# Fitting a nanobody to the helices of a DUF1318 protein

An arginine stands out on the helical surface of this bacterial DUF1318 domain-containing protein, a positive charge beside a stretch of leucine, isoleucine and valine. The starting nanobody meets it with two aspartates. All structures and outcomes here are computed rather than measured, so a change in binding means a change in how a prediction rates the interface.

Target sequence: MHYRAHVALALAVSVYAVPVNAQTQEEQALSLLRASSAQSAIITFCGKHYAIDGTTALRISQTARDVATKVLGQEQANAAFKDELARRYAEVKEVGEQQWCADQREALSEGEVRIFKD

Starting nanobody: EVQLVESGGGVVQPGGSLRLSCAASGFTDNPVGMSWVRQAPGKGPEWVSSIFFFPPIELYADSVKGRFTISRDNSKNTLYLQMNSLRPEDTALYYCARDFSSYDDDSYNYSSQGTLVTVSS

Predicted starting complex, target first:
Amino acid sequence: MHYRAHVALALAVSVYAVPVNAQTQEEQALSLLRASSAQSAIITFCGKHYAIDGTTALRISQTARDVATKVLGQEQANAAFKDELARRYAEVKEVGEQQWCADQREALSEGEVRIFKD
Amino acid sequence: EVQLVESGGGVVQPGGSLRLSCAASGFTDNPVGMSWVRQAPGKGPEWVSSIFFFPPIELYADSVKGRFTISRDNSKNTLYLQMNSLRPEDTALYYCARDFSSYDDDSYNYSSQGTLVTVSS
């Protein structure tokens, strides 16, 4: 089950997916890094399309990176964050900025933390 | 006005259990996560456990994994740390922090006095 080609919405969902059985702490830390990279990309690309709570998005991104660093160590966490961020930027390039931001807004619409103010 | 108040510490024998509480009040925004940190005598702060609320993820230091459980009550105003199979090396002042900042040593946290846990025979 790899949804990479058609997965703009699925990538946002996988950031928030319930952990699958017996996920290691390393796998959970990688999930936090996916959240961090998504929030960084939302800050970068989505403010001209939607009202964004940039302060909250930055807090999520920084907090997720800090916690993931405690589990993975700084070198591995930084490398994984860079890889995830590059993947997000490639998604934006492939899908288009407006559509990518709409997909993120849909994916986050039911979360406890509101990034998109509308 | 903003407060984090820890409770539930005490003296317990090795192998015993304690449940710590952290009551949050006065905050106008929702946290993105919360942490437990402890400081043993003569040592710097040590990260114990974190709960991230979105996505919902719980993480533990290797030294406490399998023995400690972090959770939050349904009202979302109280954070818990269930500590089982306690060992003398768990003796420390335990405090909670918002948004993981206090595990950075001395940065922008709202932690207060903490609650003392002493594990000794």

Residues are numbered sequentially along each chain, without an antibody numbering scheme. Each round alters the current lead, the best design so far.

## The loop around binder positions 52 to 54

Problem 1. Binder Phe54 rests against target Tyr16, Leu108 and Gly111, and binder Tyr103 against target Lys70. What does F54G+Y103A do?

Solution. It comes out behind in the prediction, with no reliable pose. Losing aromatic surface is a plausible cause, but either substitution could be responsible.

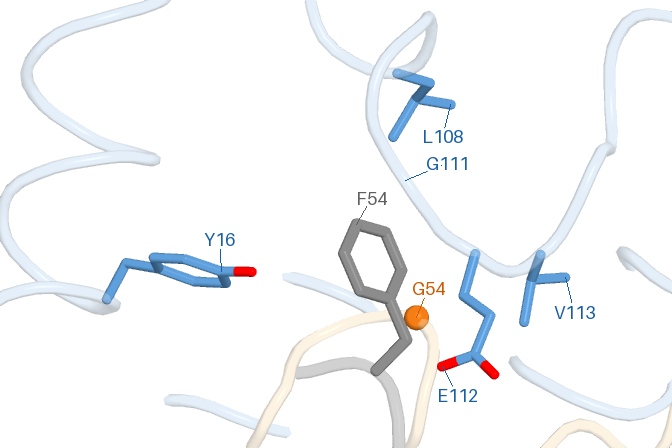
F54G near target Tyr16, Leu108 and Gly111, with the old side chain gray, the new residue orange and the target blue. The close-ups each come from a single predicted structure, whose polar contacts are dashed; the text goes by what most predictions agree on, which may be fewer bonds.

Problem 2. Binder Phe52 contacts target Leu32, Thr63 and Ala64. How does F52L fare?

Solution. The prediction puts it behind the start and cannot place the binder confidently. Hydrophobic character alone is apparently not enough here.

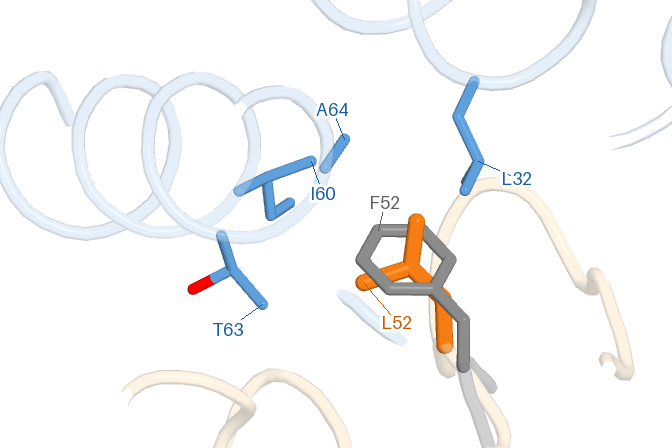
F52L beside target Leu32, Thr63 and Ala64.

Problem 3. F54Y adds a hydroxyl to the ring lying against target Tyr16, Leu108 and Gly111. What follows?

Solution. The variant comes out about level and is not kept. Its ring now meets target Val113, perhaps an even trade of contacts.

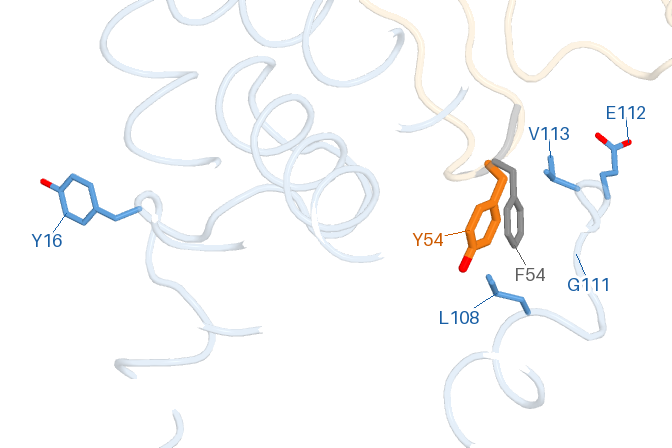
F54Y with target Tyr16, Leu108 and Val113.

Problem 4. F52N replaces the ring against target Leu32, Thr63 and Ala64 with an amide. Where does it rank?

Solution. It falls behind, without a dependable pose. This largely nonpolar patch probably offers an amide too few hydrogen bonds.

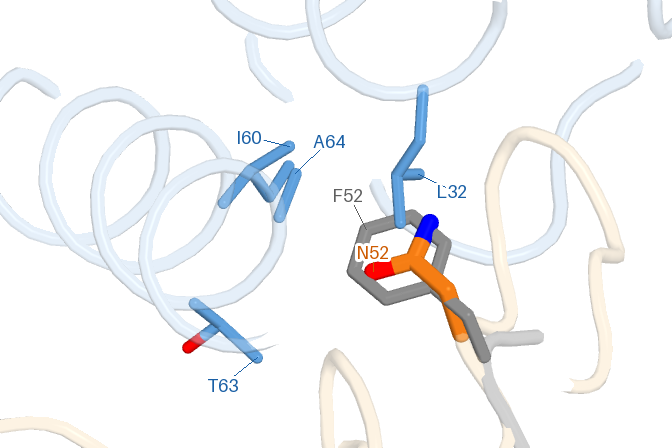
F52N facing target Leu32, Ile60, Thr63 and Ala64.

## The rim and beyond

Problem 5. Binder Phe53 grazes target Glu112, while binder Glu58 grazes target Gln25 and Gln28. What comes of F53W+E58S?

Solution. The pair comes out ahead in the prediction and becomes the current lead. Both positions keep their faint contacts, while binder Lys65 leaves target Gln25 and binder Lys76 loses its packing and salt bridge with target Glu112. These contacts do not explain the gain, and neither substitution can be credited alone.

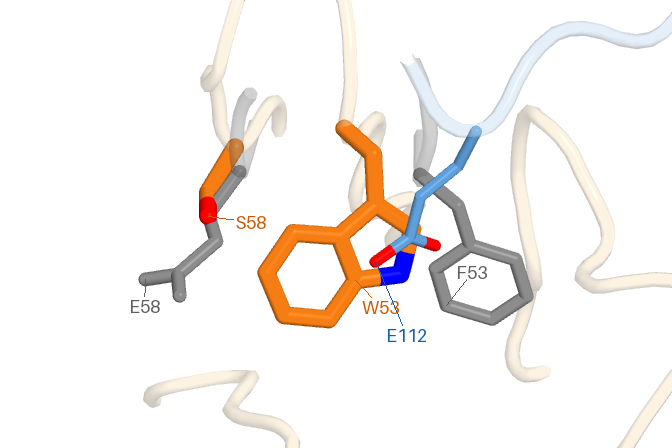
F53W+E58S with target Glu112.

Problem 6. Binder Tyr108 has no consistent contact with the target. Does Y108P matter?

Solution. The prediction hardly moves, and the lead stays. Proline makes no steady contact either, and the loop seems to tolerate its restricted backbone.

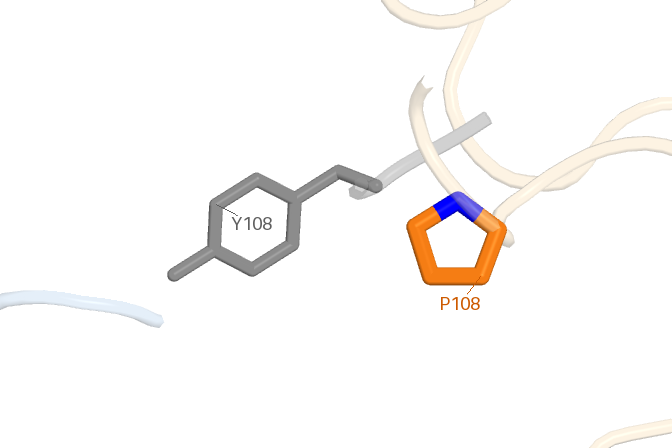
Y108P, with the old binder laid onto the new pose and no target residue near enough to draw.

## The patch around target Leu32

Problem 7. Binder Ile57 lies against target Gln28 and Leu32. What is the effect of I57Y?

Solution. It roughly ties with the current lead and is set aside. Tyrosine keeps both contacts and adds target Ser31, suggesting room for a ring but little reward.

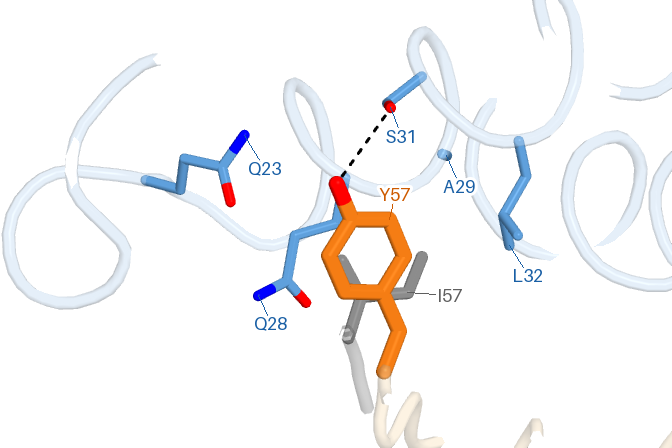
I57Y beside target Gln28, Ser31 and Leu32.

Problem 8. Binder Phe52 now touches target Leu32, Thr63, Ala64 and Val67. How does F52V compare?

Solution. It comes out far ahead in the prediction and is carried forward. Valine retains only target Leu32 and Val67. Its compact shape, branched near the backbone, may seat the loop better than phenylalanine, leucine or asparagine, although the last two were tried on an earlier lead. Binder Lys65 also regains target Gln25.

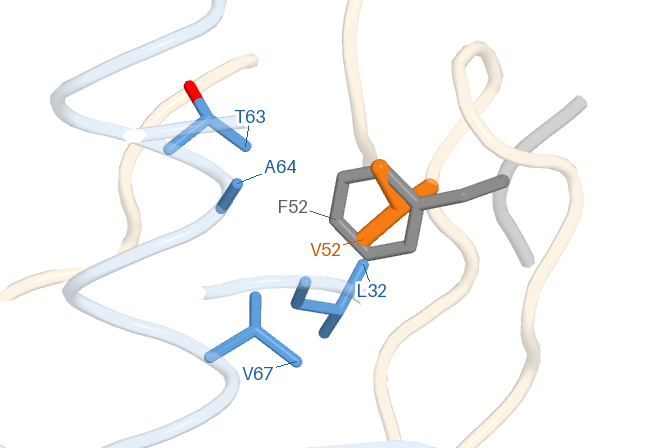
F52V among target Leu32, Thr63, Ala64 and Val67.

Problem 9. Binder Pro55 sits on target Leu32 and Ala35. What happens with P55L?

Solution. This variant moves ahead and becomes the current lead. Leucine contacts target Ser31 and Leu32. Neighbouring binder Phe54 trades target Leu108 for Leu32, Ile60 and Ala64, while binder Val52 leaves target Val67. Removing proline's constraint may let the aromatic ring settle between the helices.

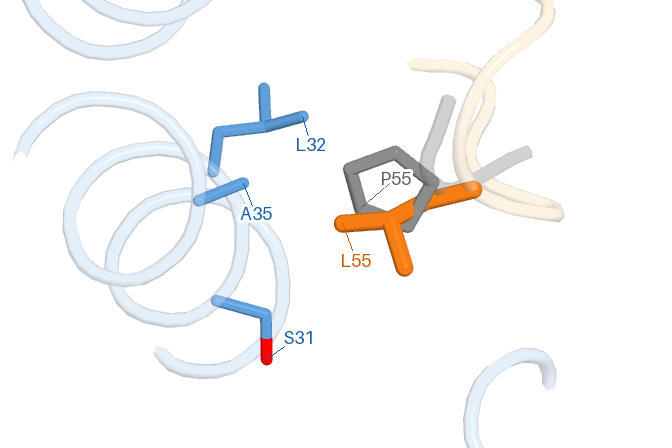
P55L with target Ser31, Leu32 and Ala35.

## Across the helices, from target Arg59 to Gln28

Problem 10. Binder Val32 nestles against target Arg59, Ile60 and Thr63. What does a negative charge, V32E, bring?

Solution. The design lands far behind in the prediction. Glutamate forms a salt bridge with target Arg59 but gives up target Thr63. Binder Asn30 also loses its backbone hydrogen bond to that arginine, and binder Arg72 its salt bridge with target Glu112. The new charge pair probably cannot repay these losses and the cost of partly burying a carboxylate.

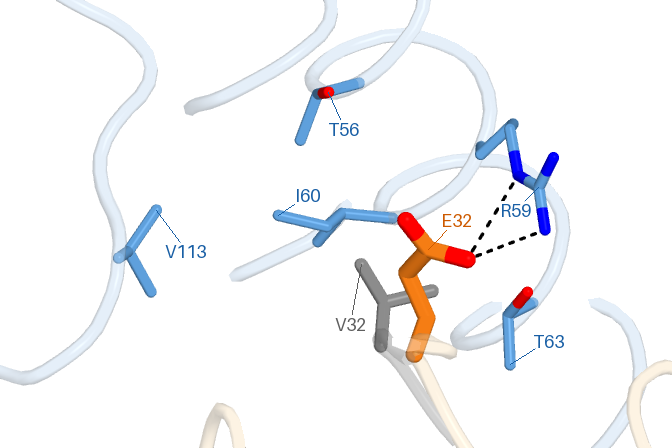
V32E beside target Arg59, Ile60 and Thr63.

Problem 11. Binder Pro56 brushes target Gln28, and binder Ser58 brushes target Gln25 and Gln28. How does P56W+S58L rank?

Solution. It trails the current lead by a wide margin. Tryptophan only skims target Val20 and Glu112, and leucine the same glutamines as before. Binder Val52 regains target Val67, but binder Phe54 loses target Leu32, Ala35 and Ala64, suggesting that one or both substitutions unsettle the loop.

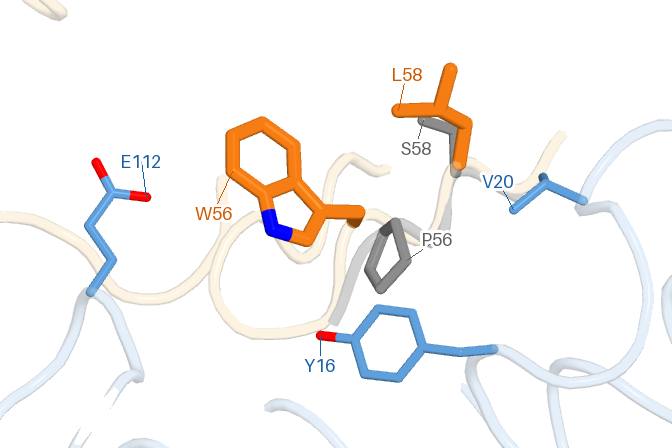
P56W+S58L with target Tyr16, Val20 and Glu112.

Problem 12. Binder Val32 touches target Arg59, Ile60 and Thr63, whereas binder Ser102 has no steady partner. What does V32W+S102F do?

Solution. It comes out behind, in a shifted pose. Tryptophan reaches target Ala35, Ser36, Ile60, Ala64 and Val113 and hydrogen-bonds to target Gln39, while phenylalanine meets target Val67 and Lys70. However, target Arg59 loses its bonds to binder Asp29 and Asn30. The added packing seems not to make up for the displacement.

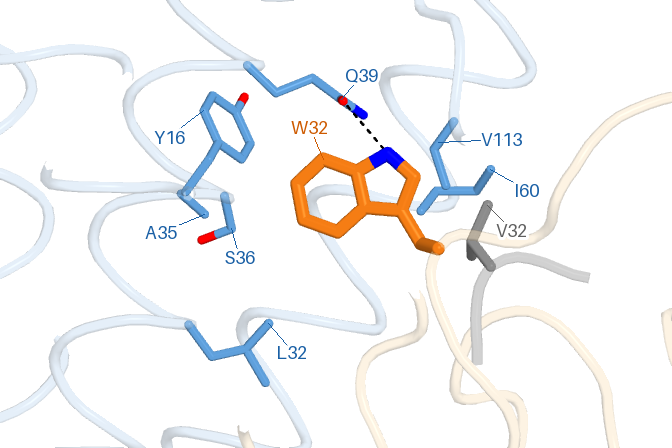
V32W near target Ala35, Ser36, Gln39 and Ile60.

Problem 13. Binder Leu55 contacts target Ser31 and Leu32, and binder Arg98 sits near the like charge of target Arg59. What results from L55W+R98K?

Solution. The prediction places it far behind. Tryptophan spreads over target Val15, Tyr16, Leu32 and Ala35, and binder Phe54 exchanges target Ala35 for Val113. Lysine leaves the like charges close together. Crowding in the loop is plausible, though the two effects cannot be separated.

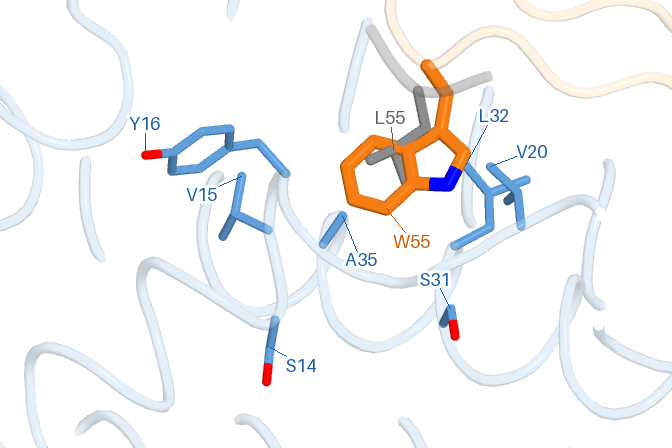
L55W among target Val15, Tyr16, Leu32 and Ala35.

Problem 14. Binder Ile57 covers target Gln28 and Leu32. How does I57D fare?

Solution. It drops far behind the current lead. Aspartate hydrogen-bonds to target Gln28 but loses the packing. Since tyrosine is tolerated, covering target Leu32 with nonpolar surface probably matters more than this bond.

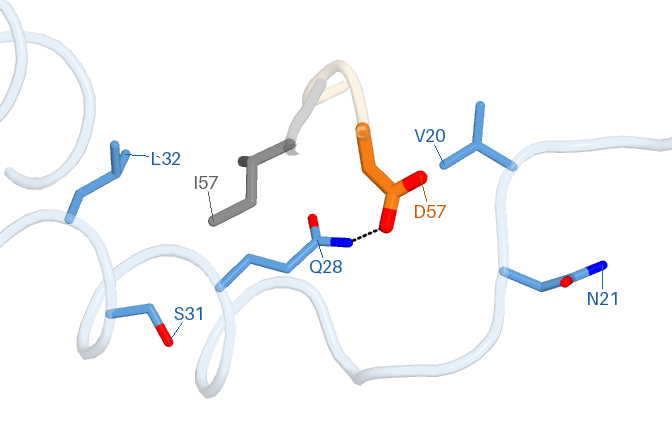
I57D beside target Gln28, Ser31 and Leu32.

## Around target Thr63

Problem 15. V32I adds one carbon to the binder side chain against target Arg59, Ile60 and Thr63. Which way does the prediction go?

Solution. The variant comes out behind. Isoleucine touches the same residues, but the backbone hydrogen bond from binder Asn30 to target Arg59 disappears. The space may be too snug for anything larger than valine.

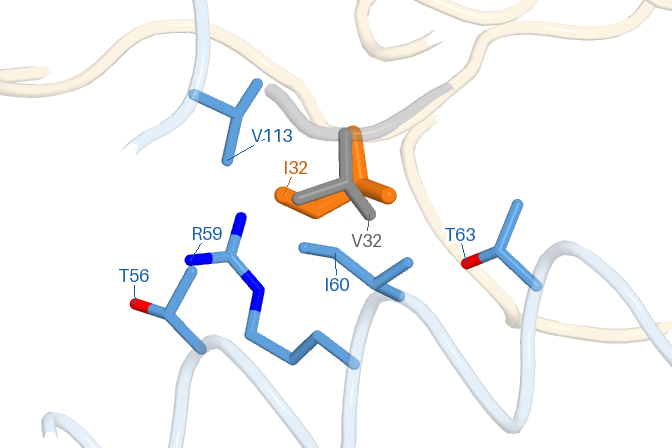
V32I against target Arg59, Ile60 and Thr63.

Problem 16. In the current lead, binder Phe100 only skims target Thr63 and Asp66. What does F100L change?

Solution. The two designs finish about level, so phenylalanine stays. Leucine lightly touches target Arg59, Gln62 and Thr63, and neither side chain appears to contribute much.

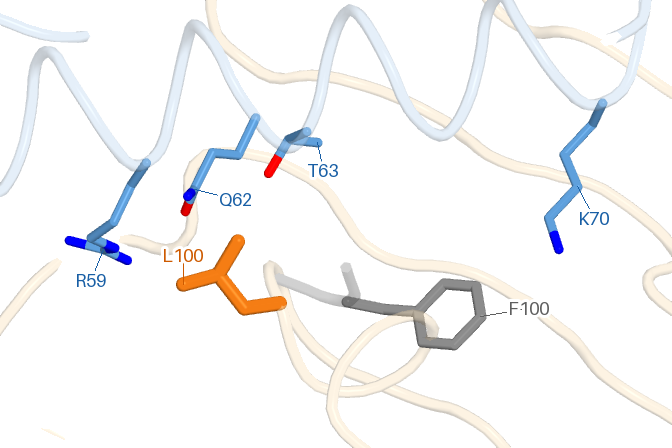
F100L near target Arg59, Gln62 and Thr63.

Problem 17. V32D puts a short acid where valine meets target Arg59, Ile60 and Thr63. What is the outcome?

Solution. It comes out far behind in the prediction, with no trustworthy pose. Together with glutamate, this suggests that the position needs nonpolar packing despite the nearby positive charge.

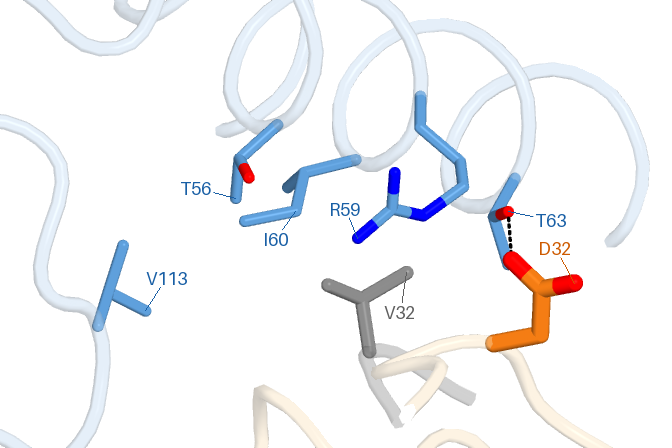
V32D with target Arg59, Ile60 and Thr63.

Problem 18. Binder Gly33 makes glancing contact with target Thr63. How does G33M compare?

Solution. It ranks behind the current lead. Methionine lies against target Thr63 and Val67, and binder Trp53 and Phe54 gain target Glu112 and Val113, respectively. Yet binder Asn30 now bonds to the backbone of target Glu112 in place of Arg59, suggesting that the added side chain displaces its loop.

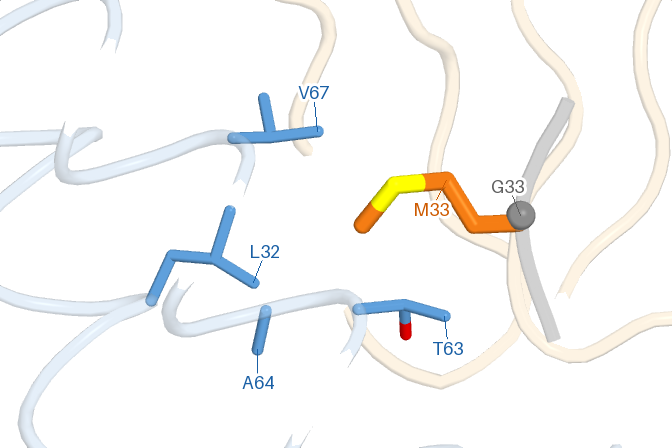
G33M beside target Thr63 and Val67.

Problem 19. Binder Gly33 just reaches target Thr63, and binder Tyr103 now lacks a steady contact. What does G33Y+Y103W do?

Solution. The pair ends up far behind, and the binder cannot be placed with confidence. Too much bulk at binder position 33 would fit the methionine result, but Y103W may contribute.

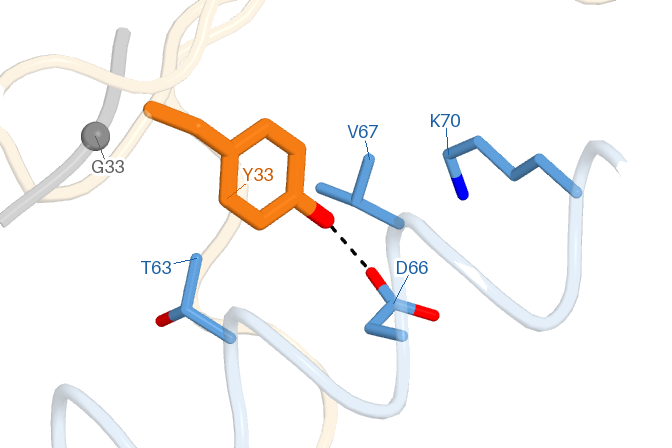
G33Y with target Thr63, Asp66, Val67 and Lys70.

## The whole interface

The best design is the lead from round 9, carrying F52V+F53W+P55L+E58S. It comes out far ahead of the start in the prediction, with a confidently modelled interface.

Final nanobody: EVQLVESGGGVVQPGGSLRLSCAASGFTDNPVGMSWVRQAPGKGPEWVSSIVWFLPISLYADSVKGRFTISRDNSKNTLYLQMNSLRPEDTALYYCARDFSSYDDDSYNYSSQGTLVTVSS

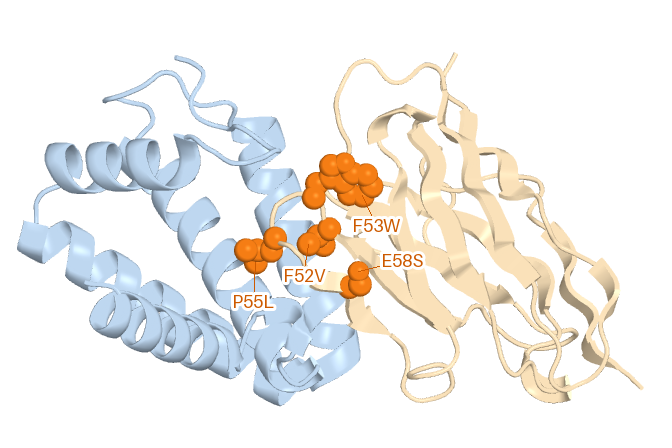
The final complex, with the target pale blue, the binder pale orange and the side chains that differ from the start as orange spheres.

The predictions favor a hydrophobic binder loop around target Leu32: compact valine at 52, an aromatic ring at 54, leucine at 55, and isoleucine or tyrosine at 57. Binder Trp47, Ser50 and Leu59, never varied, extend the packing over target Val67, Lys70 and Val71. Binder Trp53 and Ser58 are supported only as a pair, while binder positions 100 and 108 tolerate the substitutions tried.

At target Arg59, the favored designs keep salt bridges from binder Asp29 and Asp99 and the backbone hydrogen bond from binder Asn30, with valine at 32 and glycine at 33 alongside. The predictions disfavor acids at binder positions 32 and 57, leucine or asparagine at 52, and extra bulk at 32 or 33, even where a substitution adds a contact of its own.